# Nanobody mutations at the interface with Vibrio cholerae VC_2264

Target, the UPF0325 protein VC_2264 of Vibrio cholerae serotype O1: MFPHLVGLGINEPTQIERYSLRQEAHKDVLKIYFKKQKGELFAKSVKFKYPRQIKNVLVDSGSHQYKEVTEINRNLTLVIDELNKITKPEVMGEVDVKQKILNDLRHLEKVVASKIAEIEADLQKLN

Starting nanobody: QVQLVETGGGLVQTGGSLRLSCKASGREFDDYDMGWFRQAPGKERDFVAKIDDDGRGITYADSVKGRFTISRDNASNMVYLLMNNLKPEDTAVYYCAALGVYEYDGGEPVYNNYWGQGTQVTVSS

Predicted complex (target, then binder):
Amino acid sequence: MFPHLVGLGINEPTQIERYSLRQEAHKDVLKIYFKKQKGELFAKSVKFKYPRQIKNVLVDSGSHQYKEVTEINRNLTLVIDELNKITKPEVMGEVDVKQKILNDLRHLEKVVASKIAEIEADLQKLN
Amino acid sequence: QVQLVETGGGLVQTGGSLRLSCKASGREFDDYDMGWFRQAPGKERDFVAKIDDDGRGITYADSVKGRFTISRDNASNMVYLLMNNLKPEDTAVYYCAALGVYEYDGGEPVYNNYWGQGTQVTVSS
């Protein structure tokens, strides 16, 4: 049972071969690839674009500083959870999952560092 | 709406080469997978090659693997088909196609393919 995929108009989720997810500007782009059907010239795919949600997050409770961040659309995360159940190929991509987690952590570290440098530069101008 | 115009067809000897070009006009060329198809006289249209919207996924028909190369340049809205070692059986009208893109627009999905007018390739023996 895959209600979120059915909600996108995908009535035969077992015909999904694979998917890809990428970011374009402020959107996440989900592309779903279907198995080629008999009589078709080529295998079909569909694309969904999800704007990211904007959220204010407390970054330093001692100074009550907030930072605006973007986060993935909640409906998209639900769809991806269903896609992983269908296309969960090799659970394995053990190297890929580990590397993805590390890349995400490195990315977050860079974002925080960049914001700190911006704030430090602004503080110097107040002196 | 995507409009497609093929160029580069012509007459070539067996073993020769041609490069087909497809200029796309209209919005959101980067959103479409692109393909080349061909139709010989009296036959149904046949798949030749497909390239994904980001240029990374490429598929060829078995009959052209190793001889044909598809590529795209999203900055110029161009798709190319380099055809090497041409054979008489490659003789056909070649069509460029923008392949169905479904975008979520708060409603029912929309899936459309767009086709060019075709360019003739003739390979003489």

The starting design sat against target strands bearing the basic residues Arg22, Lys31, Lys47 and Lys49, beside a hydrophobic stretch formed by Leu41, Phe42, Val46 and Phe48. All structures and outcomes here were computed, and none came from an assay.

Numbering is sequential along each chain and follows no antibody scheme. Every mutation was in the binder, and each variant was built on and compared with the incumbent, the best design up to that point.

## The basic strands and their hydrophobic edge

The first variant combined Asp33 to Ser in CDR1 with Tyr111 to His in CDR3. Asp33 had formed a salt bridge with target Lys31 and a hydrogen bond with Ser45, while Tyr111 had rested on target Lys44. Per the run, the pair appeared to compromise predicted binding. No reliable pose emerged. Losing the charge opposite Lys31 was a plausible cause, though neither mutation was isolated.

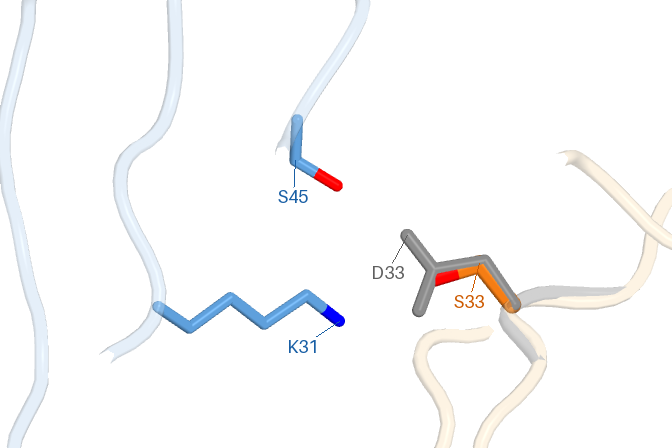
Asp33 to Ser laid onto the earlier pose near target Lys31 and Ser45, with the old side chain gray, the new one orange and target residues blue. In every panel, a dashed line is a polar contact in that particular model; a bond that most other predictions lack is treated as absent in the text.

Asp53 to Tyr replaced a CDR2 residue that had made salt bridges with target Arg22, Lys31 and Lys47. The model output was impaired binding, and the complex could not be placed with confidence. Tyrosine presumably gave up those charge pairs without fitting well enough to compensate.

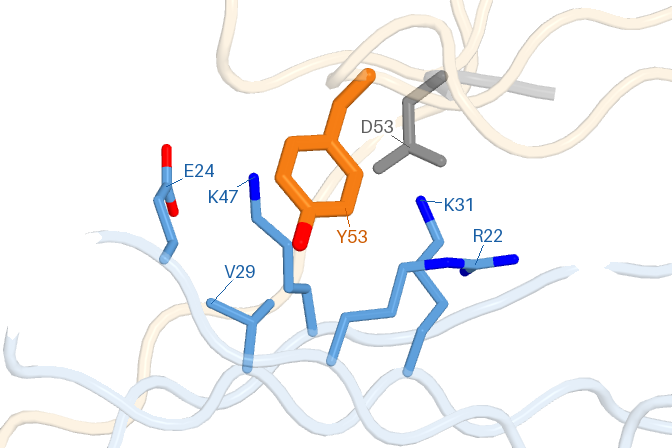
Asp53 to Tyr beside target Arg22, Glu24, Val29, Lys31 and Lys47.

Consider next Tyr102 to Trp with Tyr104 to Thr, in CDR3. Both tyrosines had touched target Phe48, and Tyr102 had also touched Val46. The pair tended to leave predicted binding alone, and the incumbent stayed. In a shifted pose, Trp102 kept only Val46 while Thr104 still reached Phe48, suggesting that this patch did not require a ring at position 104.

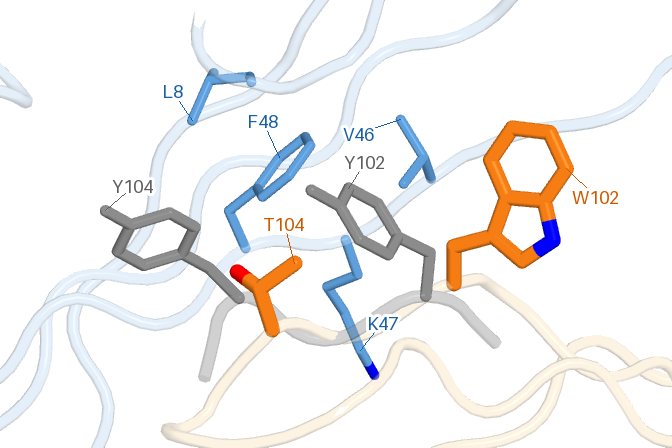
Tyr102 to Trp and Tyr104 to Thr beside target Leu8, Val46, Lys47 and Phe48.

Asp52 to His was examined together with Tyr111 to Lys. Asp52, in CDR2, had hydrogen-bonded to target Tyr33, and Tyr111 had lain against target Lys44. Predicted binding was diminished, and the pose was uncertain. Removing an acid and adding a base may both have been unwelcome on so lysine-rich a surface.

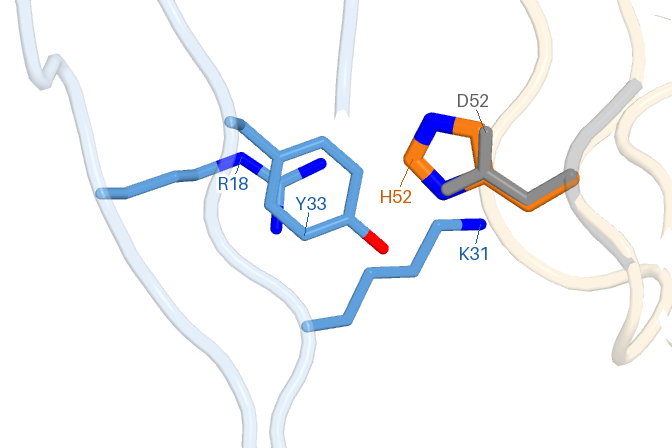
Asp52 to His laid onto the earlier pose near target Arg18, Lys31 and Tyr33.

Asp53 to Trp revisited the acid paired with target Arg22, Lys31 and Lys47. The computed result was an improvement, and this variant became the incumbent. Trp53 hydrogen-bonded to target Ser20 and lay across Val29 and the side chains of Arg22 and Lys31.

The pose shifted as well. Binder Asp30 gained hydrogen bonds to target Arg22 and His107, and binder Arg27 met target Ser114, extending the interface onto a helix. Binder Asp31 lost its salt bridges to target Lys47 and Lys49, and binder Asp33 its bond to Ser45. Since tyrosine had fared worse, the gain probably reflected the particular fit of the indole, which offers both a broad face for the long stems of basic residues and an NH donor.

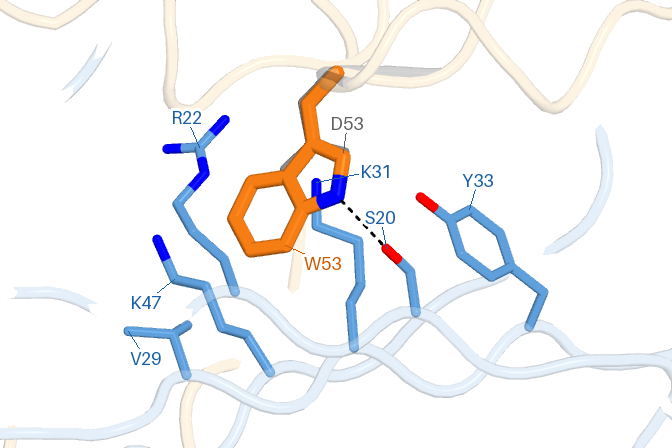
Asp53 to Trp, with the old binder laid onto the new pose, near target Ser20, Arg22, Val29, Lys31, Tyr33 and Lys47.

## CDR1 acids and the flanking loops

Asp30 to Asn and Asp33 to Ser were modeled together. Asp30 had bonded through the backbone to target Arg22, hydrogen-bonded to His107 and formed a salt bridge with Lys110. Asp33 had engaged target Lys31 and Tyr33. The pair appeared to impair modeled binding severely, leaving no dependable pose. Both replacements could still hydrogen-bond, so the missing negative charges were the likelier problem.

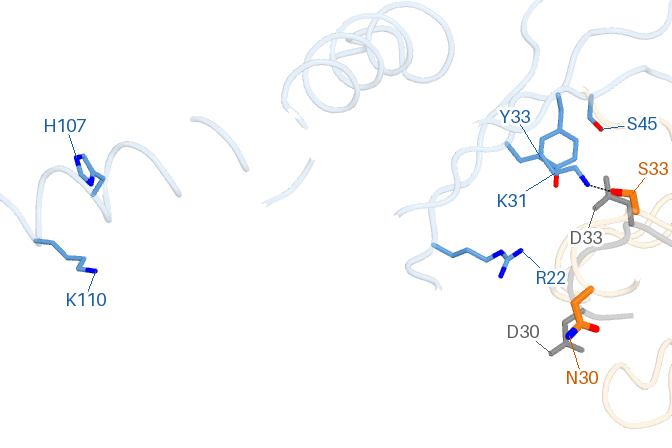
Asp30 to Asn and Asp33 to Ser beside target Arg22, Lys31, Tyr33, Ser45, His107 and Lys110.

Tyr102 to Leu came with Tyr104 to Pro. Both tyrosines had contacted target Val46 and made backbone hydrogen bonds with Lys47, and Tyr104 had also touched Phe48. In the predictions, the pair appeared to boost binding and was carried forward. Leu102 kept its predecessor's contacts and added a backbone bond to target Ser45. Pro104 lost the bond to Lys47 but still covered Val46 and Phe48. Binder Asp105 also reached target Phe48, and Trp53 settled against target Ser20. Proline's rigidity may have helped CDR3 align with the strand, although the credit belonged to the pair.

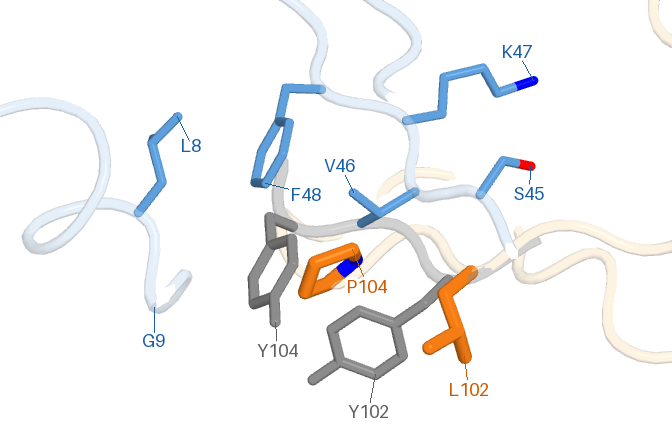
Tyr104 to Pro and Tyr102 to Leu beside target Leu8, Gly9, Ser45, Val46, Lys47 and Phe48.

Arg56 to Leu in CDR2 was paired with Asn113 to Met in CDR3. Arg56 had formed a salt bridge with target Glu90 and touched Met92, whereas Asn113 had only grazed target Phe42. The model indicated essentially unaltered binding, so neither was kept. Met113 nestled against Phe42, Leu56 found no stable partner, and binder Arg27 and Asp105 lost their contacts with target Ser114 and Phe48. The gains and losses may have cancelled.

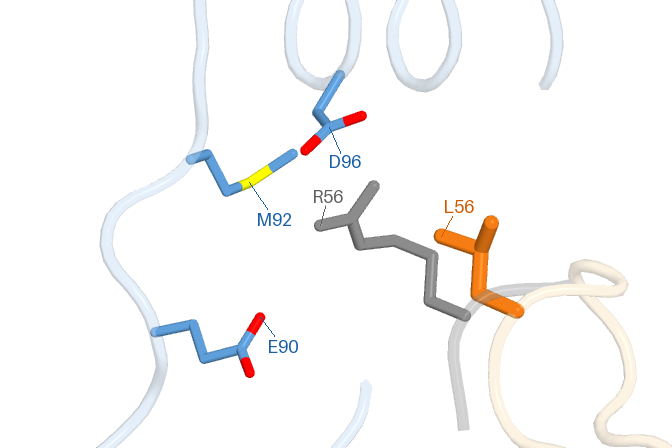
Arg56 to Leu beside target Glu90, Met92 and Asp96.

Another variant joined Asp33 to Met with Pro104 to Phe. Asp33 had held target Lys31 and Tyr33, and Pro104 had covered target Val46 and Phe48. This combination strongly worsened predicted binding and gave no trustworthy pose. An aromatic residue had been tolerated at 104 before, so suspicion fell mainly on the loss of Asp33.

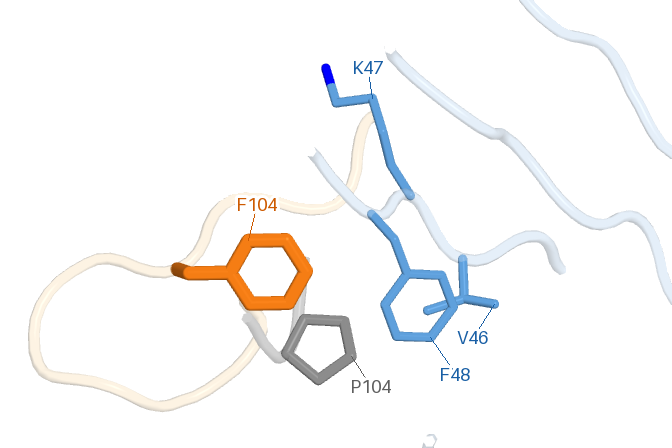
Pro104 to Phe laid onto the earlier pose near target Val46, Lys47 and Phe48.

Asp52 to Glu was examined alongside Leu99 to Arg in CDR3. Asp52 had by then paired with target Arg18 and leaned on Tyr33, while Leu99 had lain on target Phe42. Computed binding was greatly diminished, with no convincing pose. Glutamate kept the charge but may have carried it too far for the space by Arg18. This variant alone could not separate the two effects.

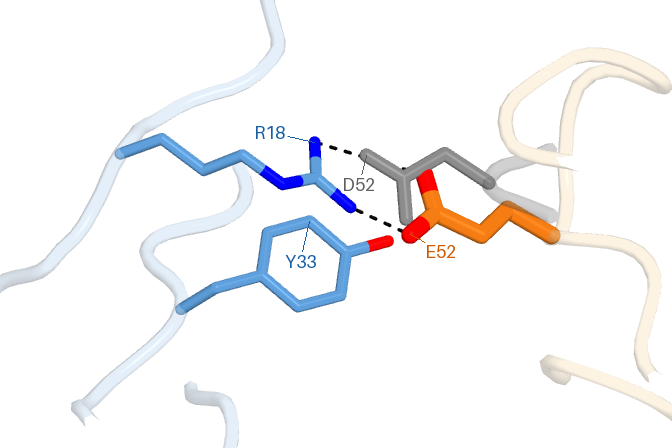
Asp52 to Glu beside target Arg18 and Tyr33.

Asp30 to Ala and Leu102 to Phe followed. Asp30 had contacted target Arg22, His107 and Lys110, and Leu102 had run along target Ser45, Val46 and Lys47. The prediction for the pair was a setback. Phe102 reproduced the leucine's contacts, but Ala30 retained only the backbone bond to Arg22. Binder Arg27, Trp53 and Asn74 also lost contacts with target Ser114, Ser20 and Lys110, respectively. This pattern suggested that the Asp30 side chain had helped hold the binder against the helix.

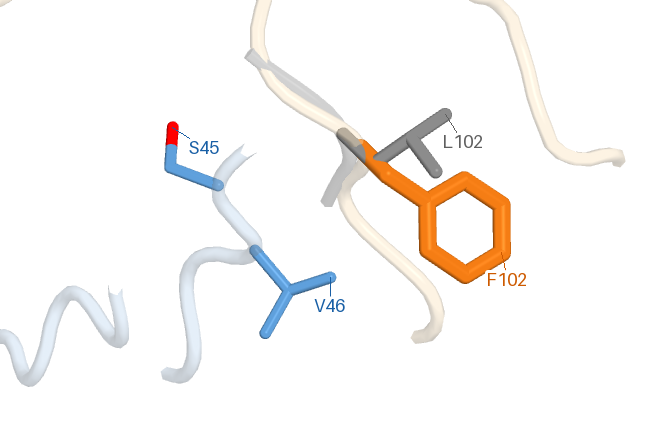
Leu102 to Phe beside target Ser45 and Val46.

Asp33 to Ile was modeled alone, replacing the partner of target Lys31 and Tyr33. It appeared to impair predicted binding severely, and no pose was well supported. Isoleucine can neither pair with lysine nor hydrogen-bond through its side chain. Together with the serine and methionine variants, this pointed to a need for the carboxylate.

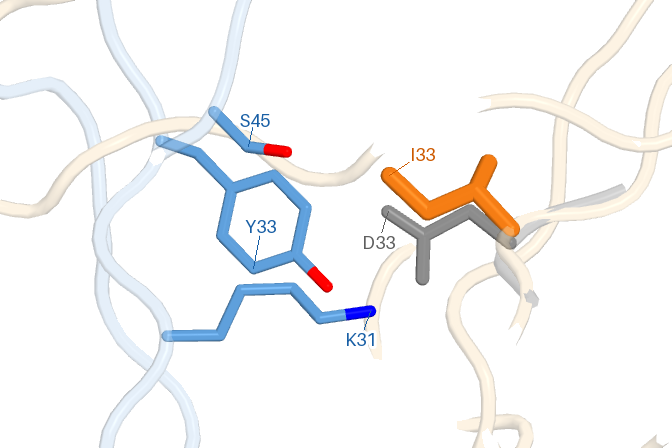
Asp33 to Ile laid onto the earlier pose near target Lys31, Tyr33 and Ser45.

## CDR2 near Arg18 and CDR3 near Phe42

Gly55 to Ala in CDR2 was combined with Leu99 to Arg. Gly55 had made no lasting contact, and Leu99 had rested on target Phe42. Per the run, the pair appeared to boost predicted binding, and it became the incumbent. Ala55 still had no steady partner, while Arg99 stayed on Phe42, as arginine's long stem and flat tip allow.

Elsewhere, binder Asp54 gained a salt bridge to target Arg18, and binder Lys50 no longer crowded that like charge. Binder Ala97 and Pro109 reached target Phe42 and Val46, though binder Arg27 and Asp31 lost contacts with target Ser114 and Lys31. Small loop adjustments may explain the gain. With Arg99 tolerated here, Glu52 became the likelier cause of the earlier decline.

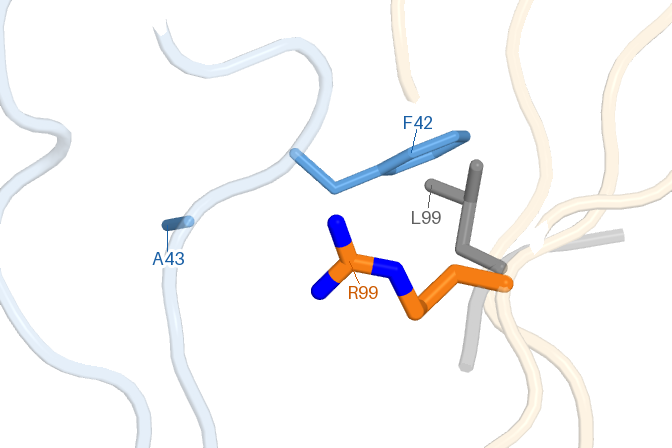
Leu99 to Arg beside target Phe42 and Ala43.

Val110 to Asn and Asn113 to Asp both lay in CDR3. Val110 had lacked a steady partner, and Asn113 had brushed target Leu41 and Phe42. The model output was improved binding, and both were retained. Neither new residue touched the target consistently, so direct contacts did not explain the result. Binder Arg27 regained target Ser114, binder Phe47 met target Lys36, and binder Val101 met target Lys31, while binder Tyr111 left target Lys44. A change in loop shape or overall charge may have contributed.

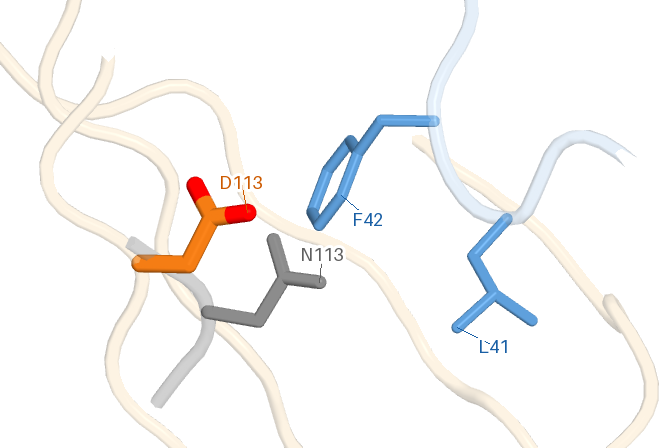
Asn113 to Asp beside target Leu41 and Phe42.

Consider Gly57 to Asp in CDR2 with Val101 to Asp in CDR3. Gly57 had only skimmed target Arg18, whereas Val101 had sat among target Lys31, Ser45, Val46 and Lys47, with a backbone bond to Lys47. The pair sharply worsened predicted binding and yielded no credible pose. Despite the basic neighbors, burying a carboxylate in valine's place was probably costly, and position 57 may not have tolerated a side chain.

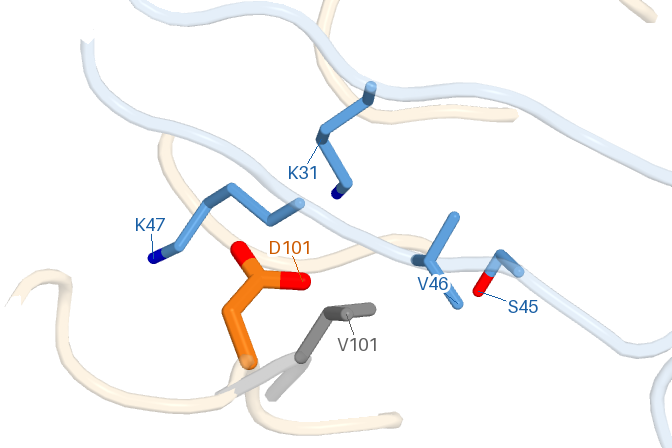
Val101 to Asp laid onto the earlier pose near target Lys31, Ser45, Val46 and Lys47.

Gly57 to Thr was examined alone, again at the glycine that skimmed target Arg18. Modeled binding was greatly diminished, and the pose could not be established. So light a contact did not account for the loss. Glycine may have permitted a backbone shape or close approach that both threonine and aspartate prevented.

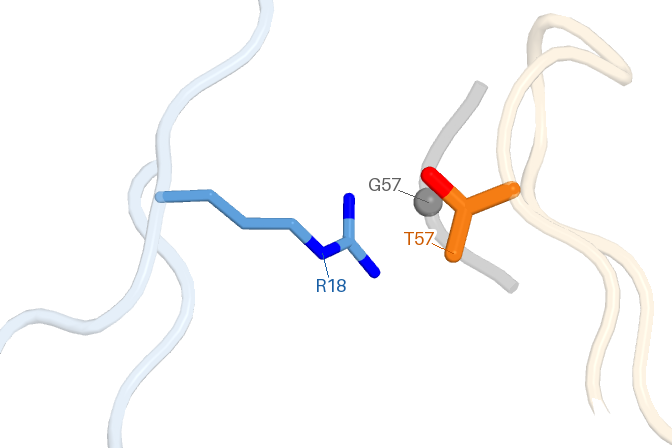
Gly57 to Thr beside target Arg18.

## The whole interface

The best design carried Asp53 to Trp, Gly55 to Ala, Leu99 to Arg, Tyr102 to Leu, Tyr104 to Pro, Val110 to Asn and Asn113 to Asp. Its predicted binding was far better than that of the starting design, with moderate confidence in the interface.

Final sequence: QVQLVETGGGLVQTGGSLRLSCKASGREFDDYDMGWFRQAPGKERDFVAKIDWDARGITYADSVKGRFTISRDNASNMVYLLMNNLKPEDTAVYYCAARGVLEPDGGEPNYNDYWGQGTQVTVSS

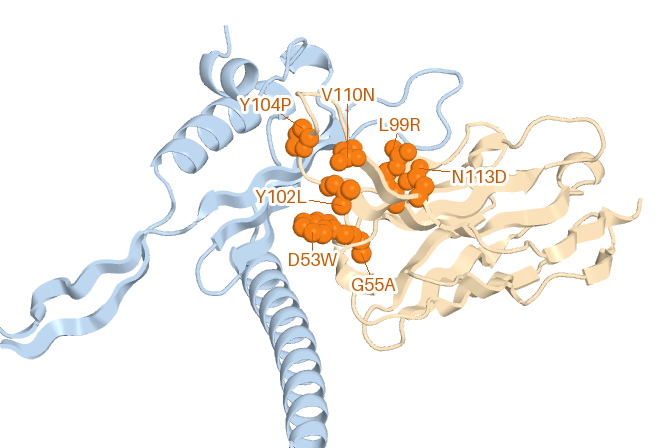
The final complex, with the target pale blue, the binder pale orange and side chains that differ from the start as orange spheres.

The predictions favored aspartates at specific sites: binder Asp33 facing target Lys31 and Tyr33, Asp30 facing target His107 and Lys110, and Asp52 and Asp54 facing target Arg18. Asp33 had the firmest support. At position 53, they preferred tryptophan to aspartate or tyrosine, lying across target Ser20, Arg22, Val29 and Lys31.

Along target Ser45 to Phe48, the favored CDR3 offered backbone hydrogen bonding and compact nonpolar side chains, notably Val101, Pro104 and Pro109. Target Leu41 and Phe42 were covered by framework Phe37 and Trp115 together with Ala97 and Arg99.

The predictions argued against neutralizing the CDR1 acids at 30 and 33 or replacing Gly57. More tentatively, because these mutations came only in pairs, they also discouraged lengthening Asp52, burying a charge at 101 or placing histidine or lysine at 111.